Client: One glutamate stands out on this target: it sits on a strand, held by a lysine, an arginine and two leucines of my antibody Fv. The target is a bacterial pyrimidine/purine nucleoside phosphorylase.

Target: MAFPEKLTSVAIKVAANVYFDGAVVSRSVELPDGAKKTLGFMQRGQYEFNTRQAELMDIVSGSVEVMIPGADGPIRAVGGESFHVPADVEFAITVNEPTDYVCSFLPD

Starting design: VH: EVKLVESGGDLVKPGGSLKLSCAASGFTVRKNKMSWVRQTPDKRLEWVATITKDRGETYYPDSVKGRFTISRDNAKNTLYLQIDSLKSEDTAIYFCARESLLEDRDYWGQGTSVTVSS VL: DIVMTQSPATLSVTPGDRVSLSCRASQTIVFWVHWYQQKSHESPRLLIKFATKLLSGIPSRFSGSGSGSDFTLSINSVEPEDVGVYYCQNVYRLVRTFGGGTKLEIK

Folding the sequences together gives this model.
């Protein structure tokens, strides 16, 4: 099941998270049960990110190829697909077209 | 042409402090992941600090955490390594490096020598 | 931290020999290892990324292989300019670690 079309009853941090001079932008949200996520958008390009916590990346629309420690090779994801990134790693993401995503932070 | 030039290495006493510099040209330090790697007299290589591009998040191995601080001055296009509470095992040649998971090449300076001796 | 163990410590060869340098990780790192060359009085230079990806400008006599915890750097016909120390590096975790190096010498 793709990520729901709407989130309701959420707290949204007004200030955006801005990376790479605006090529990647996200907003932090908190759900009623206290879960924290970011809703983000990435322009076409190549990016490197670090994790402190494990993350679930849900691709809402677009297309990416990801190099993640622990995978047997590059992972491809399009709208409706997802992938996990372990804690305490660096990973690389190639964004093939403008991509909309949700990042959930997972407990270890 | 990408160029990295380290400076600030010196002979210092245990417990002292030292600040190393790495002047960069041919690219913008803020837009790149930058690291310090040291080479001890026995020729072992040890990564000691990284600062991420744009956001400037920093991380260190446990062996130097709390004593080493990587920073950058974007106006001067210069990377720094502050080394406090110096120990004899900090004796090494310190290299600054630009690295990337994605790029097909890395860039290293020529190193600056730090000797910790009483 | 992931410990990278290289062997042999020193390898003395004749030009034209085929050589293999070993690197073993203390846990599986799949293919997340880089190889560096350091010639005398120079800084390290990246040769191979991700176990097998030879970088542009590196001679084709160099190759990398292996997966899991055992990795090999091969030189299929050693040349005099290949003298130096070769290091493997774990890039699987944020904490990067190097092997102890293998010194390659010409007899």
């Amino acid at each position: 099941m793709a990520f729901p079309e709407k989130l309701t009853s959420v707290a949204i941090k007004v200030a955006a998270n801005v990376y790479f001079d605006g090529a990647v932008v996200s907003r932090s949200v908190e759900l009623p049960d206290g879960a924290k996520k970011t809703l983000g958008f990435m322009q076409r390009g190549q990016y490197e990110f670090n994790t402190r916590q494990a993350e679930l990346m849900d691709i809402v629309s677009g297309s990416v190829e990801v190099m993640i420690p622990g995978a047997d090779g590059p992972i491809r994801a399009v709208g409706g697909e997802s992938f996990h990134v372990p804690a305490d790693v660096e990973f690389a993401i190639t964004v093939n077209e403008p991509t909309d995503y949700v990042c959930s932070f997972l407990p270890d | 042409e990408v160029k990295l030039v380290e400076s600030g290495g010196d002979l210092v006493k245990p417990g002292g402090s030292l600040k190393l510099s790495c002047a960069a040209s041919g690219f913008t330090v803020r837009k790149n992941k930058m690291s310090w790697v040291r080479q001890t007299p026995d020729k072992r290589l040890e990564w000691v600090a990284t600062i991420t591009k744009d956001r400037g998040e920093t991380y260190y191995p446990d062996s130097v955490k709390g004593r080493f601080t990587i920073s950058r001055d974007n106006a001067k296009n210069t990377l720094y390594l502050q080394i406090d509470s110096l120990k004899s095992e900090d004796t090494a040649i310190y290299f600054c490096a630009r690295e990337s998971l994605l790029e097909d090449r890395d860039y290293w300076g020529q190193g600056t020598s730090v000797t910790v001796s009483s | 931290d992931i410990v990278m163990t290289q062997s042999p410590a020193t390898l003395s060869v004749t030009p034209g020999d085929r050589v293999s340098l070993s690197c073993r990780a203390s846990q599986t790192i799949v293919f997340w290892v880089h190889w560096y060359q350091q010639k005398s009085h120079e800084s390290p230079r990246l040769l191979i990324k991700f176990a097998t990806k030879l970088l542009s400008g590196i001679p084709s006599r160099f190759s990398g292989s292996g997966s899991g915890s055992d990795f090999t750097l091969s030189i299929n016909s050693v040349e005099p300019e290949d003298v130096g120390v070769y290091y493997c590096q774990n890039v699987y975790r944020l904490v990067r670690t190097f092997g102890g190096g293998t010194k390659l010498e010409i007899k």

Consultant: That is E90. Numbering is sequential along each chain, with H: and L: marking the antibody's heavy and light chains and no prefix for the target. The structures are models, and every verdict on binding is a prediction drawn from them. Each trial is compared with the parent sequence, the best design so far.

Client: What's the predicted effect of L:R96->S on binding?

Consultant: Neutral. Serine gives up this CDR-L3 arginine's salt bridge with E90. Other contacts shift, including a new bridge from H:K53 to E48, which may compensate. The parent sequence stays.

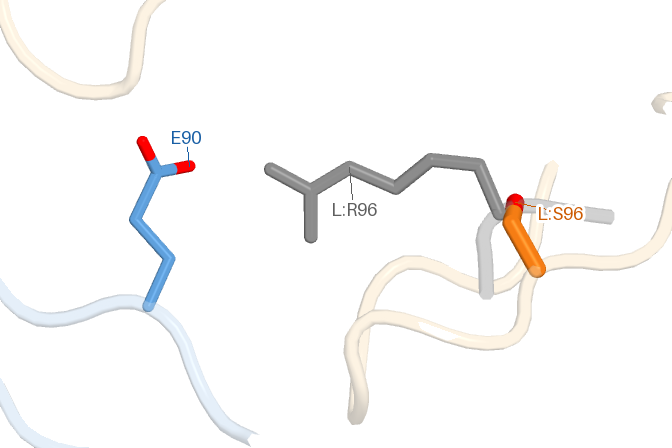
L:R96->S near E90, with the old side chain gray, the new one orange and target residues blue. Only one of the repeated predictions is pictured each time, with dashes for its possible hydrogen bonds; the text follows the consensus of the predictions, so the two can differ.

Client: Does L:L94->Y leave binding intact?

Consultant: No, it severely impairs predicted binding. The leucine rests against N50, D88, V89 and E90, and its backbone hydrogen-bonds to that of D88. With tyrosine, the complex cannot be modelled reliably. The ring may be too bulky for this spot.

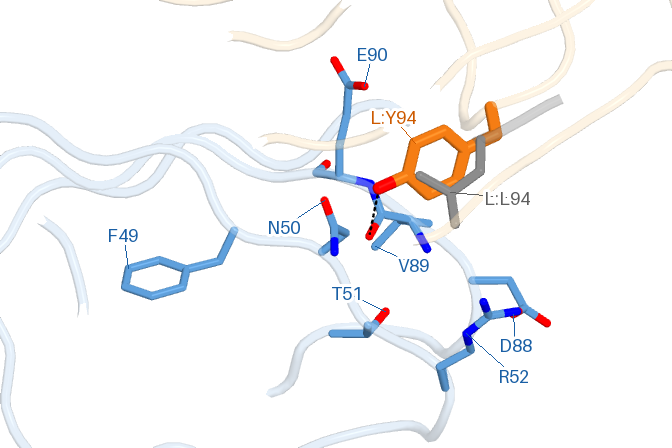
L:L94->Y among N50, D88, V89 and E90.

Client: Is the interaction likely to be reinforced by L:W32->Y?

Consultant: No, likely undermined, and badly. This CDR-L1 tryptophan lies across M67, I68 and P69, and tyrosine yields no trustworthy binding arrangement. Presumably its smaller, more polar ring covers that hydrophobic patch poorly.

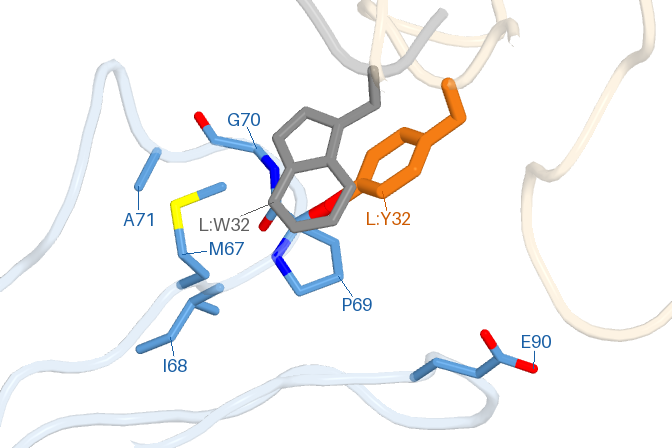
L:W32->Y beside M67, I68 and P69.

Client: What's the predicted effect of L:R96->Q?

Consultant: Negative. Glutamine loses the E90 bridge and H:K53 reaches E48, both as with serine, so the lost charge alone cannot explain it. Here L:L94 also slips off N50, which may matter.

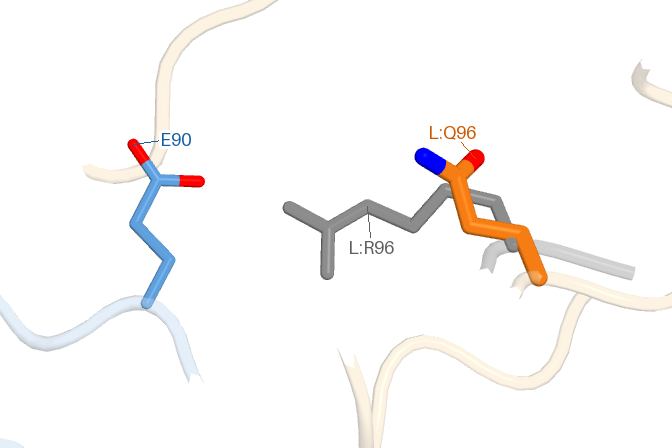
L:R96->Q near E90.

Client: Does H:Y59->H leave binding intact?

Consultant: Yes, essentially untouched in the prediction. The CDR-H2 tyrosine leans on N50 and R52, whereas histidine hydrogen-bonds to N50. It looks like an even trade on a polar surface, and the parent sequence keeps tyrosine.

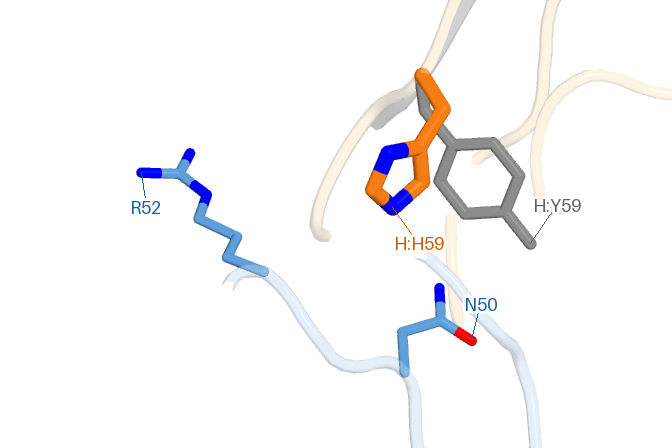
H:Y59->H beside N50 and R52.

Client: Is the interaction likely to be reinforced by L:L94->H?

Consultant: No, likely undermined. Histidine retains only the E90 contact and loses the backbone bond to D88. Farther off, H:R30 and H:K31 lose their salt bridges with D21. Considering tyrosine too, I infer that rings fit here less well than a branched aliphatic side chain.

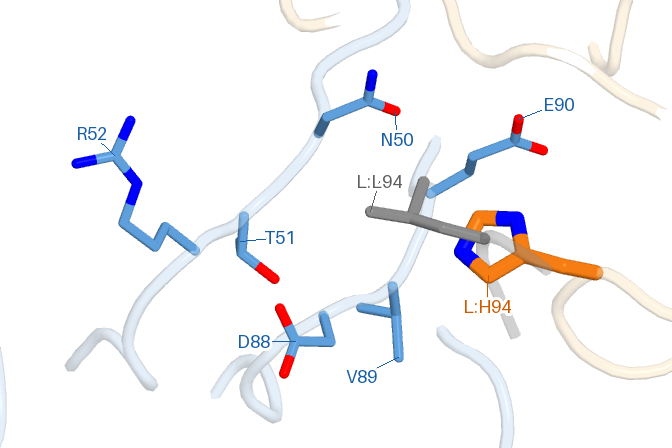
L:L94->H among N50, D88, V89 and E90.

Client: What's the predicted effect of H:S100->N together with L:R93->K?

Consultant: Positive. In CDR-L3, the arginine only grazes D88 and V89, while lysine settles against D88 and hydrogen-bonds to the A87 backbone. In CDR-H3, asparagine gives up serine's hydrogen bond to E48, and H:L101 and H:L102 also lose contacts there. The lysine's new contacts could outweigh those losses, but neither edit is tested alone. Both enter the parent sequence.

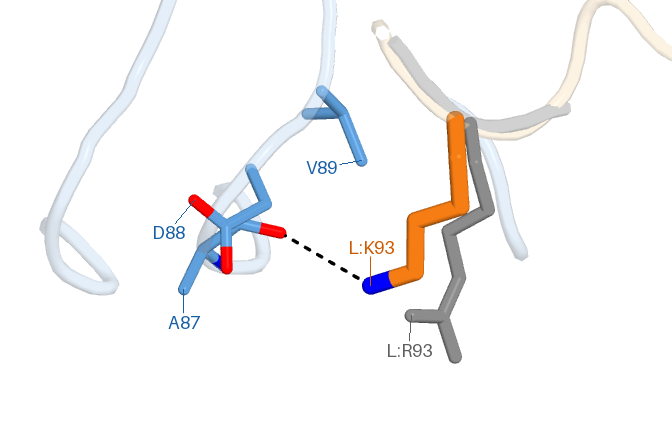
L:R93->K beside A87, D88 and V89.

Client: Does H:K53->R leave binding intact?

Consultant: Yes, and it is predicted to improve it. In the current parent sequence, this CDR-H2 lysine touches F20 and forms a salt bridge with E48. Arginine does both, and H:N100 gains a hydrogen bond to E48. Its broad, flat guanidinium group may suit a position between an aromatic ring and an acid. It is carried forward.

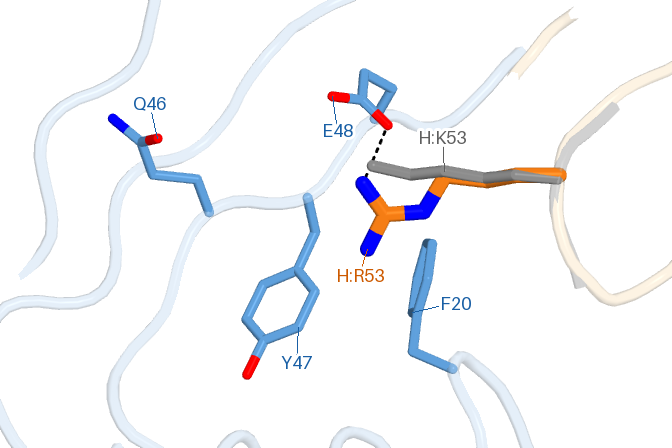
H:K53->R near F20 and E48.

Client: Is the interaction likely to be reinforced by H:R30->H with L:L94->H?

Consultant: No, likely undermined severely. No dependable model of the complex emerges. The pair replaces both a CDR-H1 arginine that bridges to D21 and the leucine lying against D88 through E90. L:H94 is unfavorable alone in an earlier background, but the shares of this larger drop cannot be separated.

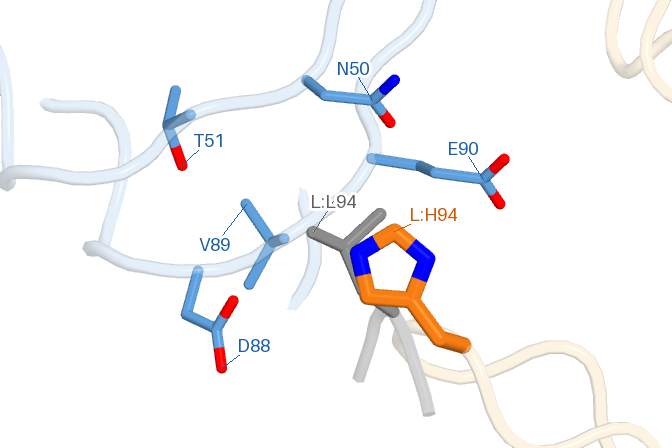
L:L94->H near N50, D88, V89 and E90.

Client: What's the predicted effect of L:Y92->W with L:R96->K?

Consultant: Negative. Tryptophan covers P69 and G70 as tyrosine does, while lysine scarcely reaches E90, arginine's salt-bridge partner. Blaming the lysine is tempting, but serine loses that bridge at no apparent cost, and the larger ring could also be responsible.

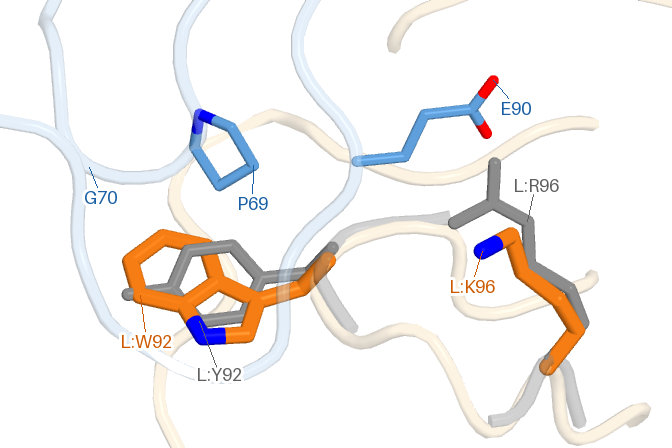
L:Y92->W and L:R96->K with P69, G70 and E90.

Client: Does L:V30->Q leave binding intact?

Consultant: Yes, and predicted binding improves. This CDR-L1 valine simply touches G70. Glutamine keeps that contact and hydrogen-bonds to the backbone of G70 and A71, so the gain plausibly comes from offering a polar partner to an exposed loop. The heavy chain shifts too: H:D54 gains contacts with Y19 and the F20 backbone, while the bridges from H:R30 to D21 and H:R53 to E48 disappear. Glutamine joins the parent sequence.

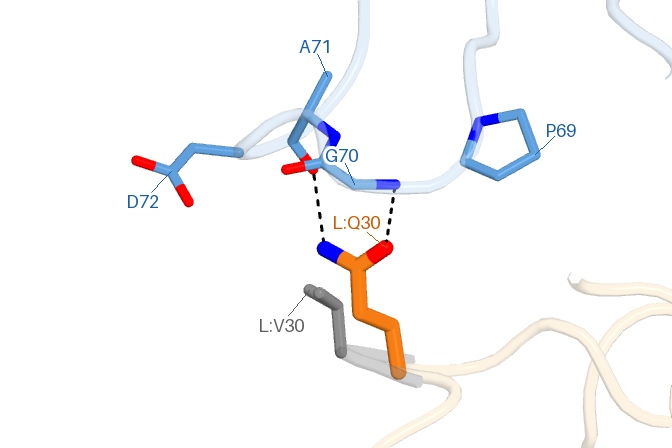
L:V30->Q beside the loop from P69 to D72.

Client: Is the interaction likely to be reinforced by L:Y92->F?

Consultant: No, likely left as is. Phenylalanine sits on P69 and G70 just as tyrosine does, suggesting that the hydroxyl adds little. The parent sequence is unchanged.

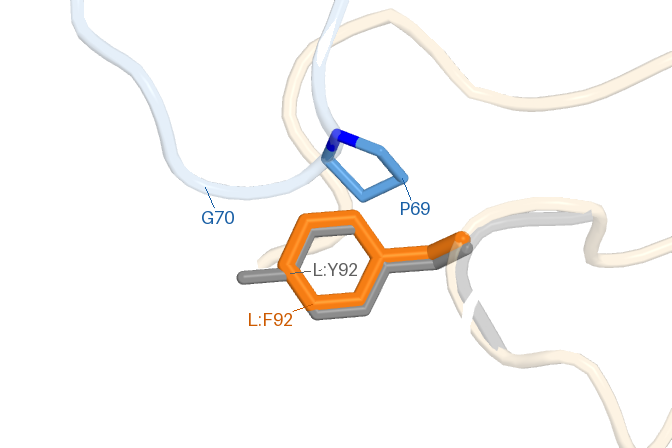
L:Y92->F against P69 and G70.

Client: What's the predicted effect of H:T52->D?

Consultant: Neutral. The CDR-H2 threonine only brushes N50. Aspartate puts a negative charge near E48, while H:L101 gains a backbone hydrogen bond to E90. Repulsion and the new bond may cancel out, and threonine stays.

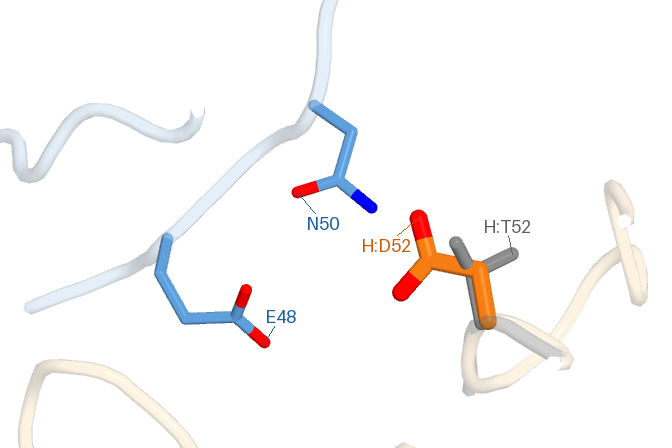
H:T52->D near E48 and N50.

Client: Does H:E103->S leave binding intact?

Consultant: No, predicted binding is greatly impaired. Neither side chain at this CDR-H3 position has a lasting target contact. Elsewhere, H:D54 leaves Y19 and H:R55 loses a hydrogen bond to N17, but H:R30 regains D21. These shifts hardly explain so large a drop. The glutamate may support the antibody's own loop structure, though that is conjecture.

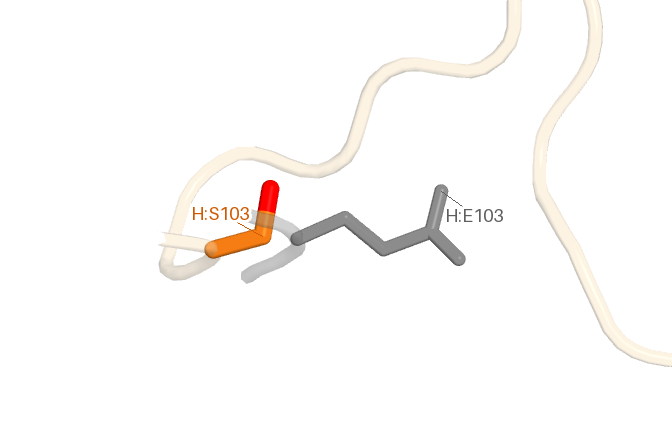
H:E103->S, with no target residue close enough to be drawn.

Client: Is the interaction likely to be reinforced by H:R105->K with L:V95->T?

Consultant: No, likely left as is. Neither original residue engages the target consistently. Lysine also stays clear, and threonine just skims D88, so these conservative edits alter little at the interface. Neither is kept.

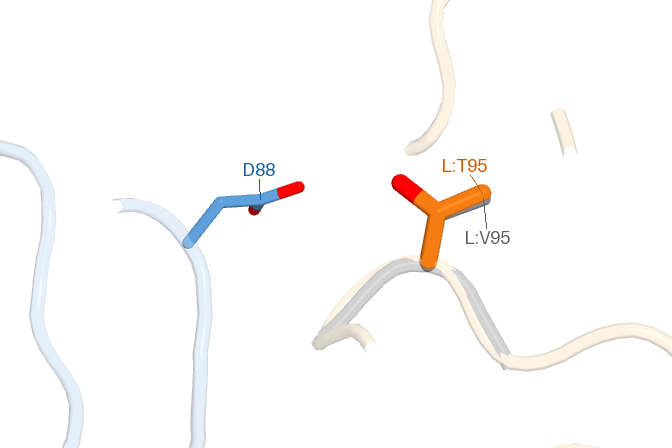
L:V95->T near D88.

Client: Which design comes out best overall?

Consultant: The one carrying H:K53->R, H:S100->N, L:V30->Q and L:R93->K. It is predicted to bind far better than the start, with a confidently modelled interface.

Its sequence: VH: EVKLVESGGDLVKPGGSLKLSCAASGFTVRKNKMSWVRQTPDKRLEWVATITRDRGETYYPDSVKGRFTISRDNAKNTLYLQIDSLKSEDTAIYFCARENLLEDRDYWGQGTSVTVSS VL: DIVMTQSPATLSVTPGDRVSLSCRASQTIQFWVHWYQQKSHESPRLLIKFATKLLSGIPSRFSGSGSGSDFTLSINSVEPEDVGVYYCQNVYKLVRTFGGGTKLEIK

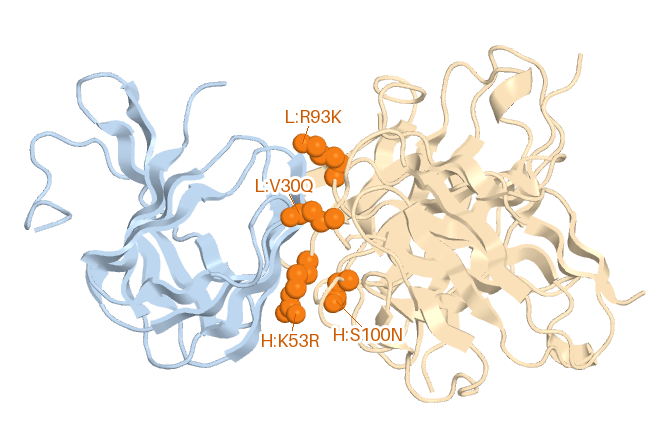
The final complex, with the target pale blue, the binder pale orange and side chains that differ from the start as orange spheres.

Client: So what does this target want from a binder?

Consultant: The predictions favor hydrophobic side chains of the right shape, bordered by polar contacts. That means leucine at L:94 against N50 and D88 through E90, tryptophan at L:32 over M67 through P69, and tyrosine or phenylalanine at L:92 on P69 and G70. H:L101 and H:L102 also cover the strands around F91 and Y47, though no trial varies them.

At the margins, the models prefer glutamine at L:30 for the G70 and A71 backbone, arginine at H:53 beside F20, and H:N100 together with L:K93. Positive side chains meet the acids, H:K31 at D21 and H:K33 and L:R96 at E90, although serine is tolerated at L:96.

They disfavor tyrosine or histidine at L:94, tyrosine at L:32, glutamine at L:96, and L:W92 combined with L:K96. They also favor keeping H:E103, which appears to matter greatly without any steady contact with the target.